Student: The target is a ribbon-helix-helix antitoxin protein from Bacteroidaceae.

Target sequence: MAKIIEYKTLKKRIVRAISKGNHSTKYIIEAVECELQYRDFCRAIAELQCEGIVSYSDELEGYYLTK

Starting nanobody, numbered sequentially: DVQLQESGGGLVQAGGSLRLSCAASGSISSFNLLGWWRQAPGKEREFVARIFRDGDTLLADSVKGRFTISIDSAENTLALQMNRLKPEDTAVYYCFAVRRHLYWGQGTQVTVSS

This is the structural model for those sequences.
Amino acid sequence: MAKIIEYKTLKKRIVRAISKGNHSTKYIIEAVECELQYRDFCRAIAELQCEGIVSYSDELEGYYLTK
Amino acid sequence: DVQLQESGGGLVQAGGSLRLSCAASGSISSFNLLGWWRQAPGKEREFVARIFRDGDTLLADSVKGRFTISIDSAENTLALQMNRLKPEDTAVYYCFAVRRHLYWGQGTQVTVSS
Repeated sequence: MAKIIEYKTLKKRIVRAISKGNHSTKYIIEAVECELQYRDFCRAIAELQCEGIVSYSDELEGYYLTK
Repeated sequence: DVQLQESGGGLVQAGGSLRLSCAASGSISSFNLLGWWRQAPGKEREFVARIFRDGDTLLADSVKGRFTISIDSAENTLALQMNRLKPEDTAVYYCFAVRRHLYWGQGTQVTVSS
């Protein structure tokens, strides 16, 4: 059973997972181990996008660090 | 294809109020997150406020207690109520919306005179 990750920590782990080459939703969720927190993941990834940290690429079919 | 259009900007005296609106092509409820950024001349863009589909909001410290963000599903618009405006609030205000991608509006000018 995956442990519940505090929201601020979840955001940091998502950024780290993407920086390590995990781009798809599936791979990011697996790397972060947040399978039980899909709603929090969706909120976190949306916030990271509006903060200019993460973007979505149709070509990659996944997320990448904007800078 | 998503199109966002801001309205409600203008010139107002310090202490006054304005209400910005952002209209979306298609249903505004399709977005996970909507919000506002602003950019004053010669300054970096600045986060103002965001709202999740479920109504959970966050406002920047500089506008807390003065601004309110809301979604009007009946009008299919995002709104920013701006009260007790200060000259420091002078900026171009941009709405944004997120599904997979982040979408931006064209911006509306808000000018607060002292």

Tutor: All structures and binding outcomes here are computed predictions rather than measurements.

Student: The first round is F52Y/V98Y. The binder's F52, in CDR2, rests against target R43 and E47, and V98, in CDR3, against A46. What happens?

Tutor: The pair is predicted to weaken binding sharply, leaving no reliable pose. Tyrosine may be too bulky beside target A46, but neither substitution is tested alone.

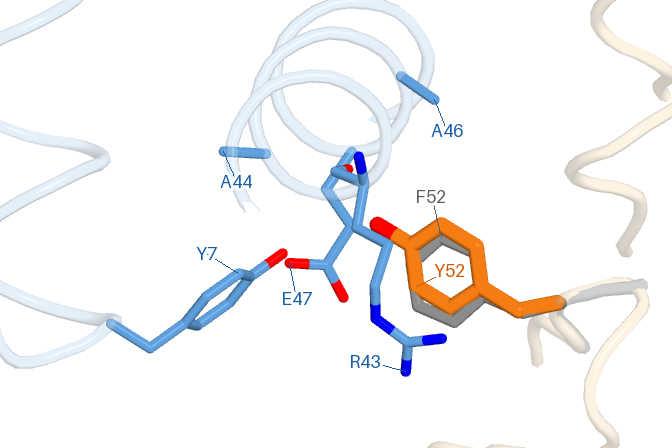
F52Y overlaid on the earlier pose near target R43 and E47, with old side chains gray, new ones orange and target residues blue. The close-ups each come from a single predicted structure, whose polar contacts are dashed; the text counts only contacts that most of the models share.

Student: What about L33V? This CDR1 leucine touches target A46, E47 and C50.

Tutor: It is predicted to diminish binding greatly, and no clear pose emerges. Valine is probably too short to fill that space against the helix.

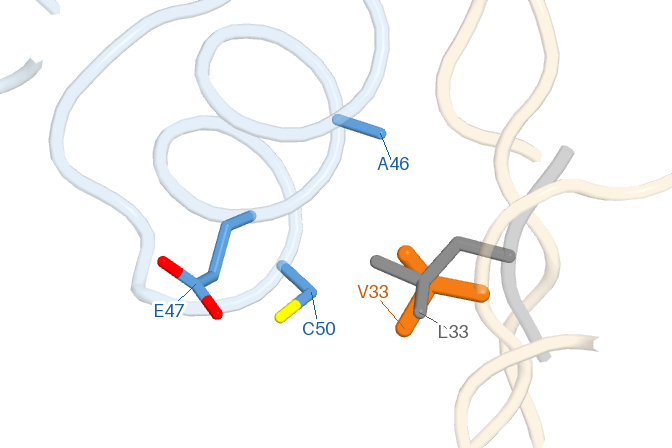
L33V beside target A46, E47 and C50.

Student: And F52N, replacing the ring against target R43 and E47?

Tutor: This too is predicted to weaken binding severely, with placement uncertain. Asparagine likely lacks the broad surface needed to cover those long side chains.

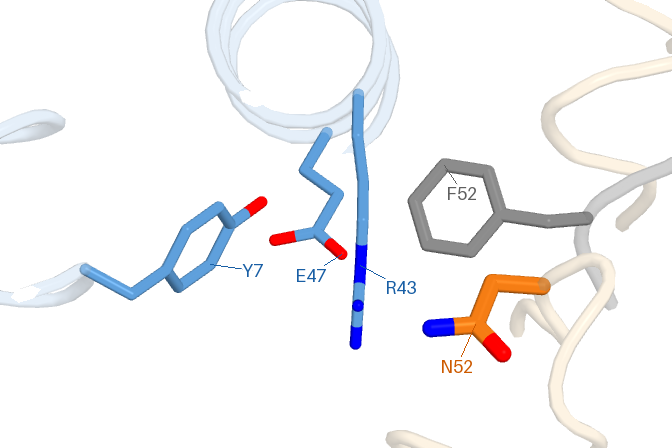
F52N near target Y7, R43 and E47.

Student: Next is N32V in CDR1, where asparagine has no steady target contact.

Tutor: That is predicted to strengthen binding, and it becomes the baseline. Valine settles against target A46, plausibly adding a small hydrophobic contact.

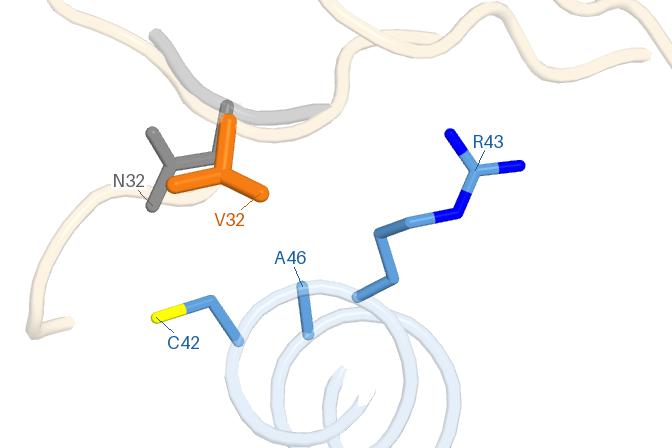
N32V beside target C42, R43 and A46.

Student: How about H101R/L102I in CDR3? H101 lies against target Y56 and hydrogen-bonds to D58, while L102 only grazes Q49 and C50.

Tutor: Together they are predicted to boost binding, so both carry forward. R101 stays against target Y56 and forms a salt bridge with D58. I102 packs against target Q49 and C50, with a backbone hydrogen bond to Q49. Binder R100 gains a backbone bond to target Y63, though binder D54 loses a salt bridge to R39. Charge pairing and closer packing could both contribute.

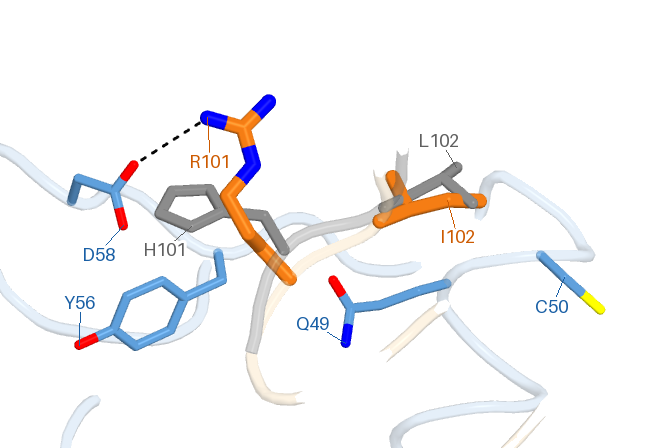
H101R/L102I with target Q49, C50, Y56 and D58.

Student: Then L33F/R101G/I102E? L33 touches target A46, E47 and C50, and the other two make the contacts you just described.

Tutor: The combination is predicted to diminish binding drastically, without a dependable pose. Crowding at 33, a missing side chain at 101 or a charge at a packing position could each be responsible.

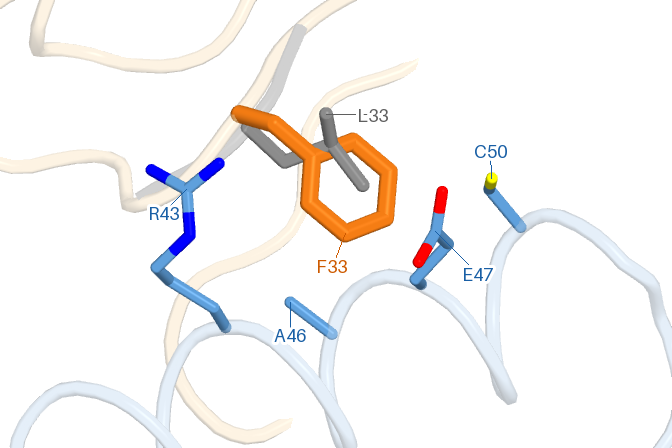
L33F overlaid on the earlier pose near target A46, E47 and C50.

Student: Consider D54E/F96N/R100K. In CDR2, D54 pairs with target R43. In CDR3, F96 touches target C50, while R100 packs against and hydrogen-bonds to Y56, with backbone bonds to Q49 and Y63.

Tutor: These are predicted to strengthen binding, giving a new baseline. E54 keeps the salt bridge and also reaches target R39. N96 hardly meets target C50, and K100 retains only the Q49 bond and Y56 packing. Binder V32 shifts from target A46 to C42, and framework W37 trades its hydrogen bond to C50 for packing. Glutamate's reach may help, but the contacts don't fully explain the gain.

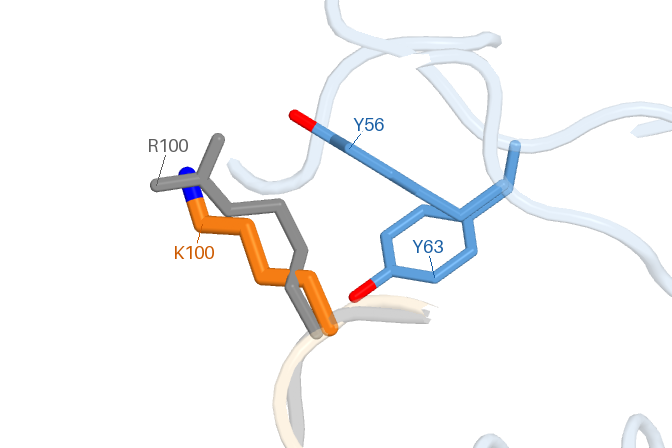
R100K beside target Y56 and Y63.

Student: What does R101G do alone, given that arginine's contacts with target Y56 and D58?

Tutor: It is predicted to weaken binding greatly. Glycine merely brushes target Q49 and Y56. It gives up both packing and the salt bridge, and may also loosen the loop.

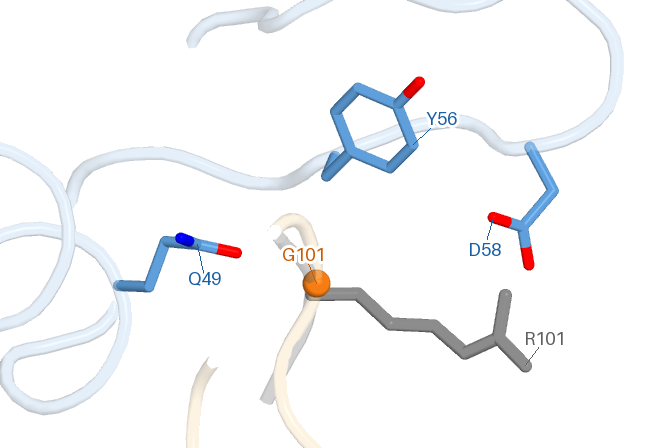
R101G near target Q49, Y56 and D58.

Student: And F52Y/K100R/R101N? F52 covers target R43 and E47, K100 contacts Q49 and Y56, and R101 contacts Y56 and D58.

Tutor: Binding is predicted to stay about the same, so the baseline stands. Y52 hydrogen-bonds to target E47, R100 to Y56, and N101 to the Y56 backbone. These bonds may offset the lost salt bridge. Tyrosine can evidently fit at 52, which casts suspicion on V98Y in the first round.

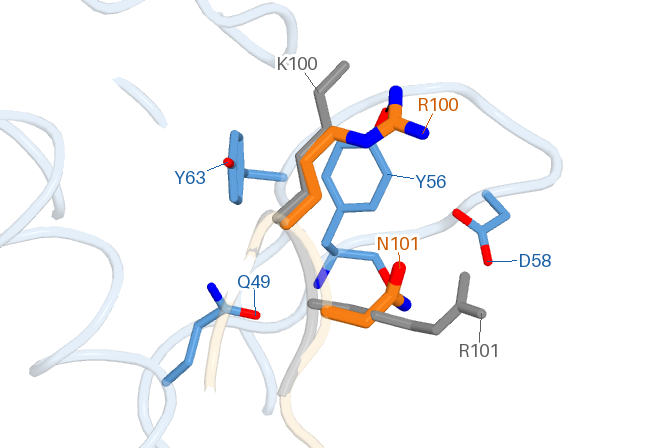
K100R/R101N with target Q49, Y56, D58 and Y63.

Student: Next comes V32M/D56K/R101S. V32 touches target C42, the binder's D56 in CDR2 pairs with R43, and R101 engages target Y56 and D58.

Tutor: This set is predicted to diminish binding steeply, and the pose becomes uncertain. Two salt bridges lose their binder partners, and lysine may repel target R43, though the effects can't be separated.

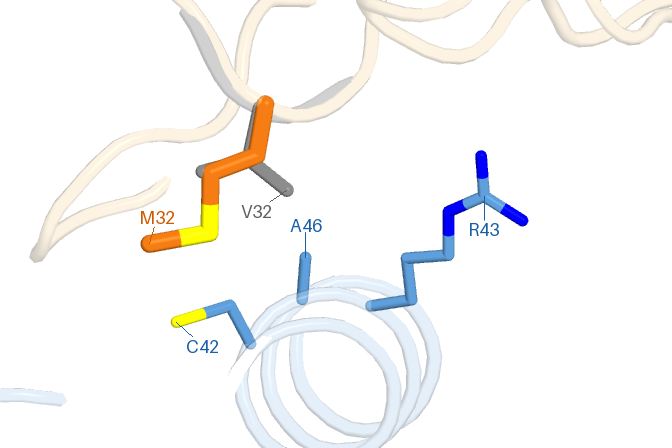
V32M overlaid on the earlier pose near target C42, R43 and A46.

Student: What of F52E/R101K/I102T? The old residues contact target R43 and E47, Y56 and D58, and Q49 and C50, respectively.

Tutor: They are predicted to weaken binding heavily, with no convincing pose. Lysine preserves the charge at 101, but losing the ring at 52 and hydrophobic bulk at 102 may be too costly.

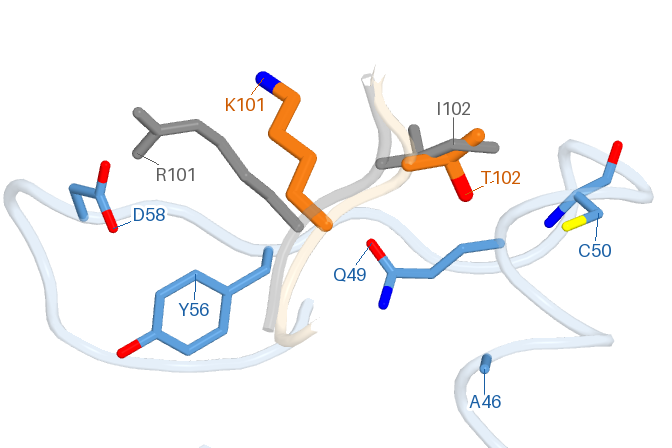
R101K/I102T overlaid on the earlier pose near target Q49, C50, Y56 and D58.

Student: And N96K/K100I? N96 scarcely touches target C50, while K100 lies against Y56 and bonds to Q49 through its backbone.

Tutor: Again the substitutions are predicted to diminish binding sharply, leaving placement unresolved. Lysine may fit poorly near target C50, or branched isoleucine may distort the loop.

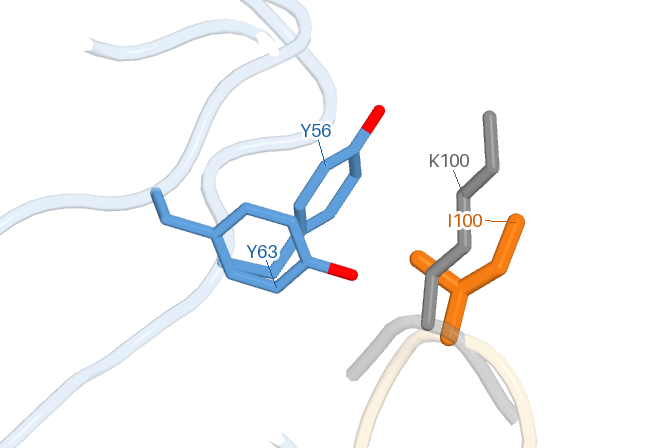
K100I near target Y56 and Y63.

Student: How does V32D/F52Y/N96F fare? V32 touches target C42, F52 covers R43 and E47, and N96 grazes C50.

Tutor: It is predicted to weaken binding. D32 still touches target C42, Y52 hydrogen-bonds to E47, and F96 packs against C50. However, binder R50 switches its salt bridge from target E47 to E51, and binder W37 and E54 lose packing contacts. Aspartate at a hydrophobic contact is one plausible cause.

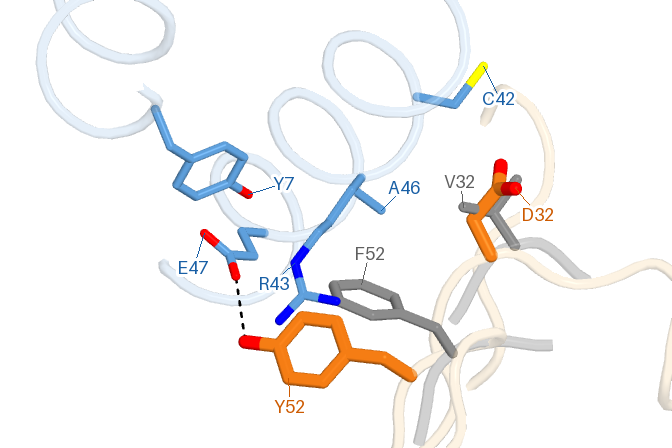
F52Y and V32D near target C42, R43, A46 and E47.

Student: V32N/E54D restores two starting residues. Currently V32 meets target C42, and E54 contacts R39 and R43.

Tutor: Reverting is predicted to diminish binding greatly. N32 hardly reaches target C42, binder L33 loses target C50, and binder R50 sits near the like-charged target R43. D54 forms salt bridges with both target R39 and R43, so extra charge pairs apparently don't compensate for poorer packing and repulsion.

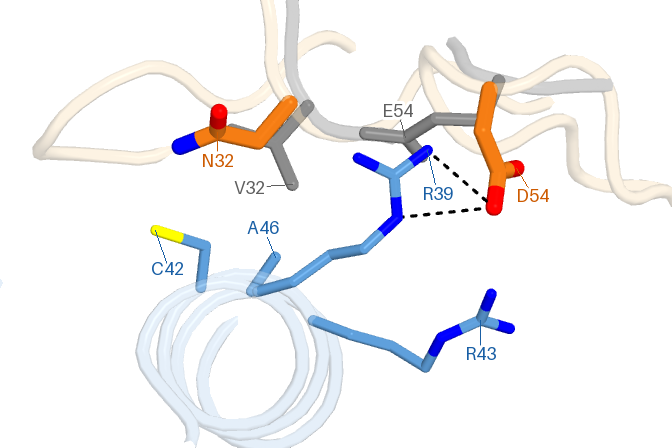
E54D/V32N with target R39, C42, R43 and A46.

Student: What about R50Y/F52Y/I102L? The binder's R50, in CDR2, pairs with target E47. F52 covers target R43 and E47, and I102 contacts Q49 and C50.

Tutor: The trio is predicted to boost binding and becomes the baseline. Y50 packs against target E47 and C50, while Y52 rests on R43 and hydrogen-bonds to E47. L102 keeps the packing but not the backbone bond. Binder W37 gains target E51, and L33 loses C50. Aromatic coverage may suit this helix better than the salt bridge, though no substitution is isolated.

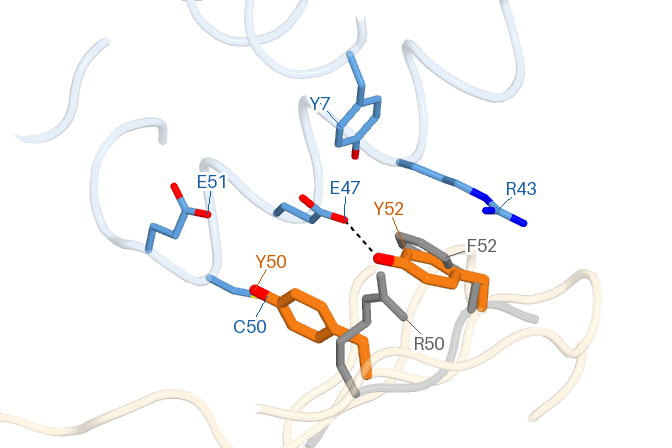
F52Y and R50Y near target R43, E47, C50 and E51.

Student: Then Y52F/R101Y/L102S? Y52 contacts target R43 and E47, R101 contacts Y56 and D58, and L102 contacts Q49 and C50.

Tutor: That is predicted to weaken binding severely, with no trustworthy pose. Earlier baselines accommodate F52, so the lost charge and packing in CDR3 seem likelier causes.

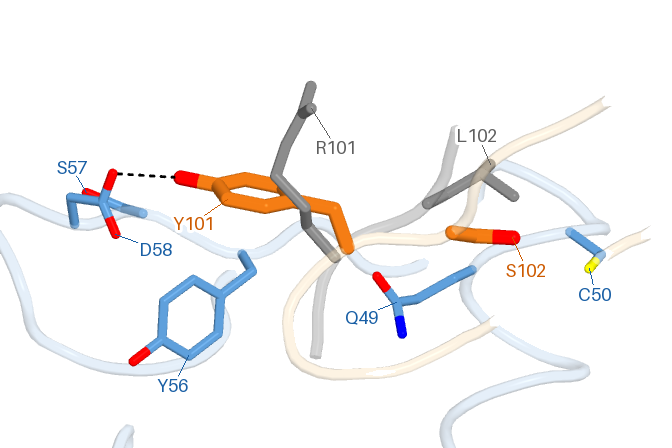
R101Y/L102S overlaid on the earlier pose near target Q49, C50, Y56 and D58.

Student: And V32D/E54D/R101L? V32 touches target C42, E54 contacts R39 and R43, and R101 contacts Y56 and D58.

Tutor: These are predicted to diminish binding. D32 only skims target C42, D54 keeps R43 but loses R39, and L101 keeps Y56 without pairing with D58. Those losses may add up.

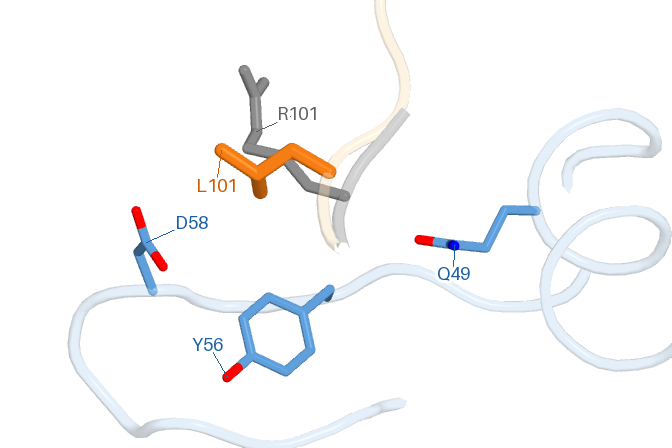
R101L near target Q49, Y56 and D58.

Student: Which design comes out best overall?

Tutor: The baseline from the R50Y/F52Y/I102L round, which is predicted to bind far more strongly than the start. It carries N32V/R50Y/F52Y/D54E/F96N/R100K/H101R, with L102 restored.

Final sequence: DVQLQESGGGLVQAGGSLRLSCAASGSISSFVLLGWWRQAPGKEREFVAYIYREGDTLLADSVKGRFTISIDSAENTLALQMNRLKPEDTAVYYCNAVRKRLYWGQGTQVTVSS

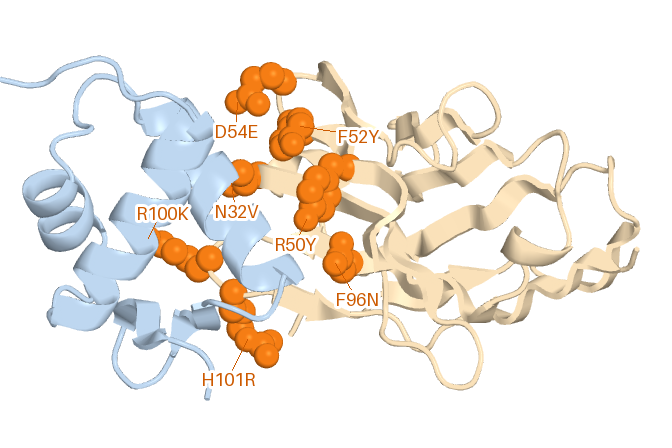
The final complex, target pale blue and binder pale orange, with changed side chains as orange spheres.

Student: So what does this target want from a binder?

Tutor: The predictions favor hydrophobic and aromatic coverage of the target helix from C42 to E51, using binder V32, L33, W37, Y50, Y52, V98 and L102. They also favor charged partners around it: acidic binder residues at 54 and 56 for target R43, and arginine at 101 for target Y56 and D58. Lysine or arginine at 100 lies against target Y56 while its backbone bonds to Q49.

The clearest things to avoid are shortening binder L33, replacing the ring at 52 with asparagine, and putting glycine at 101. Polar residues at 32 or 102, a bulky ring at 98 and a positive charge at 56 also look unfavorable, though that evidence comes mostly from combined substitutions.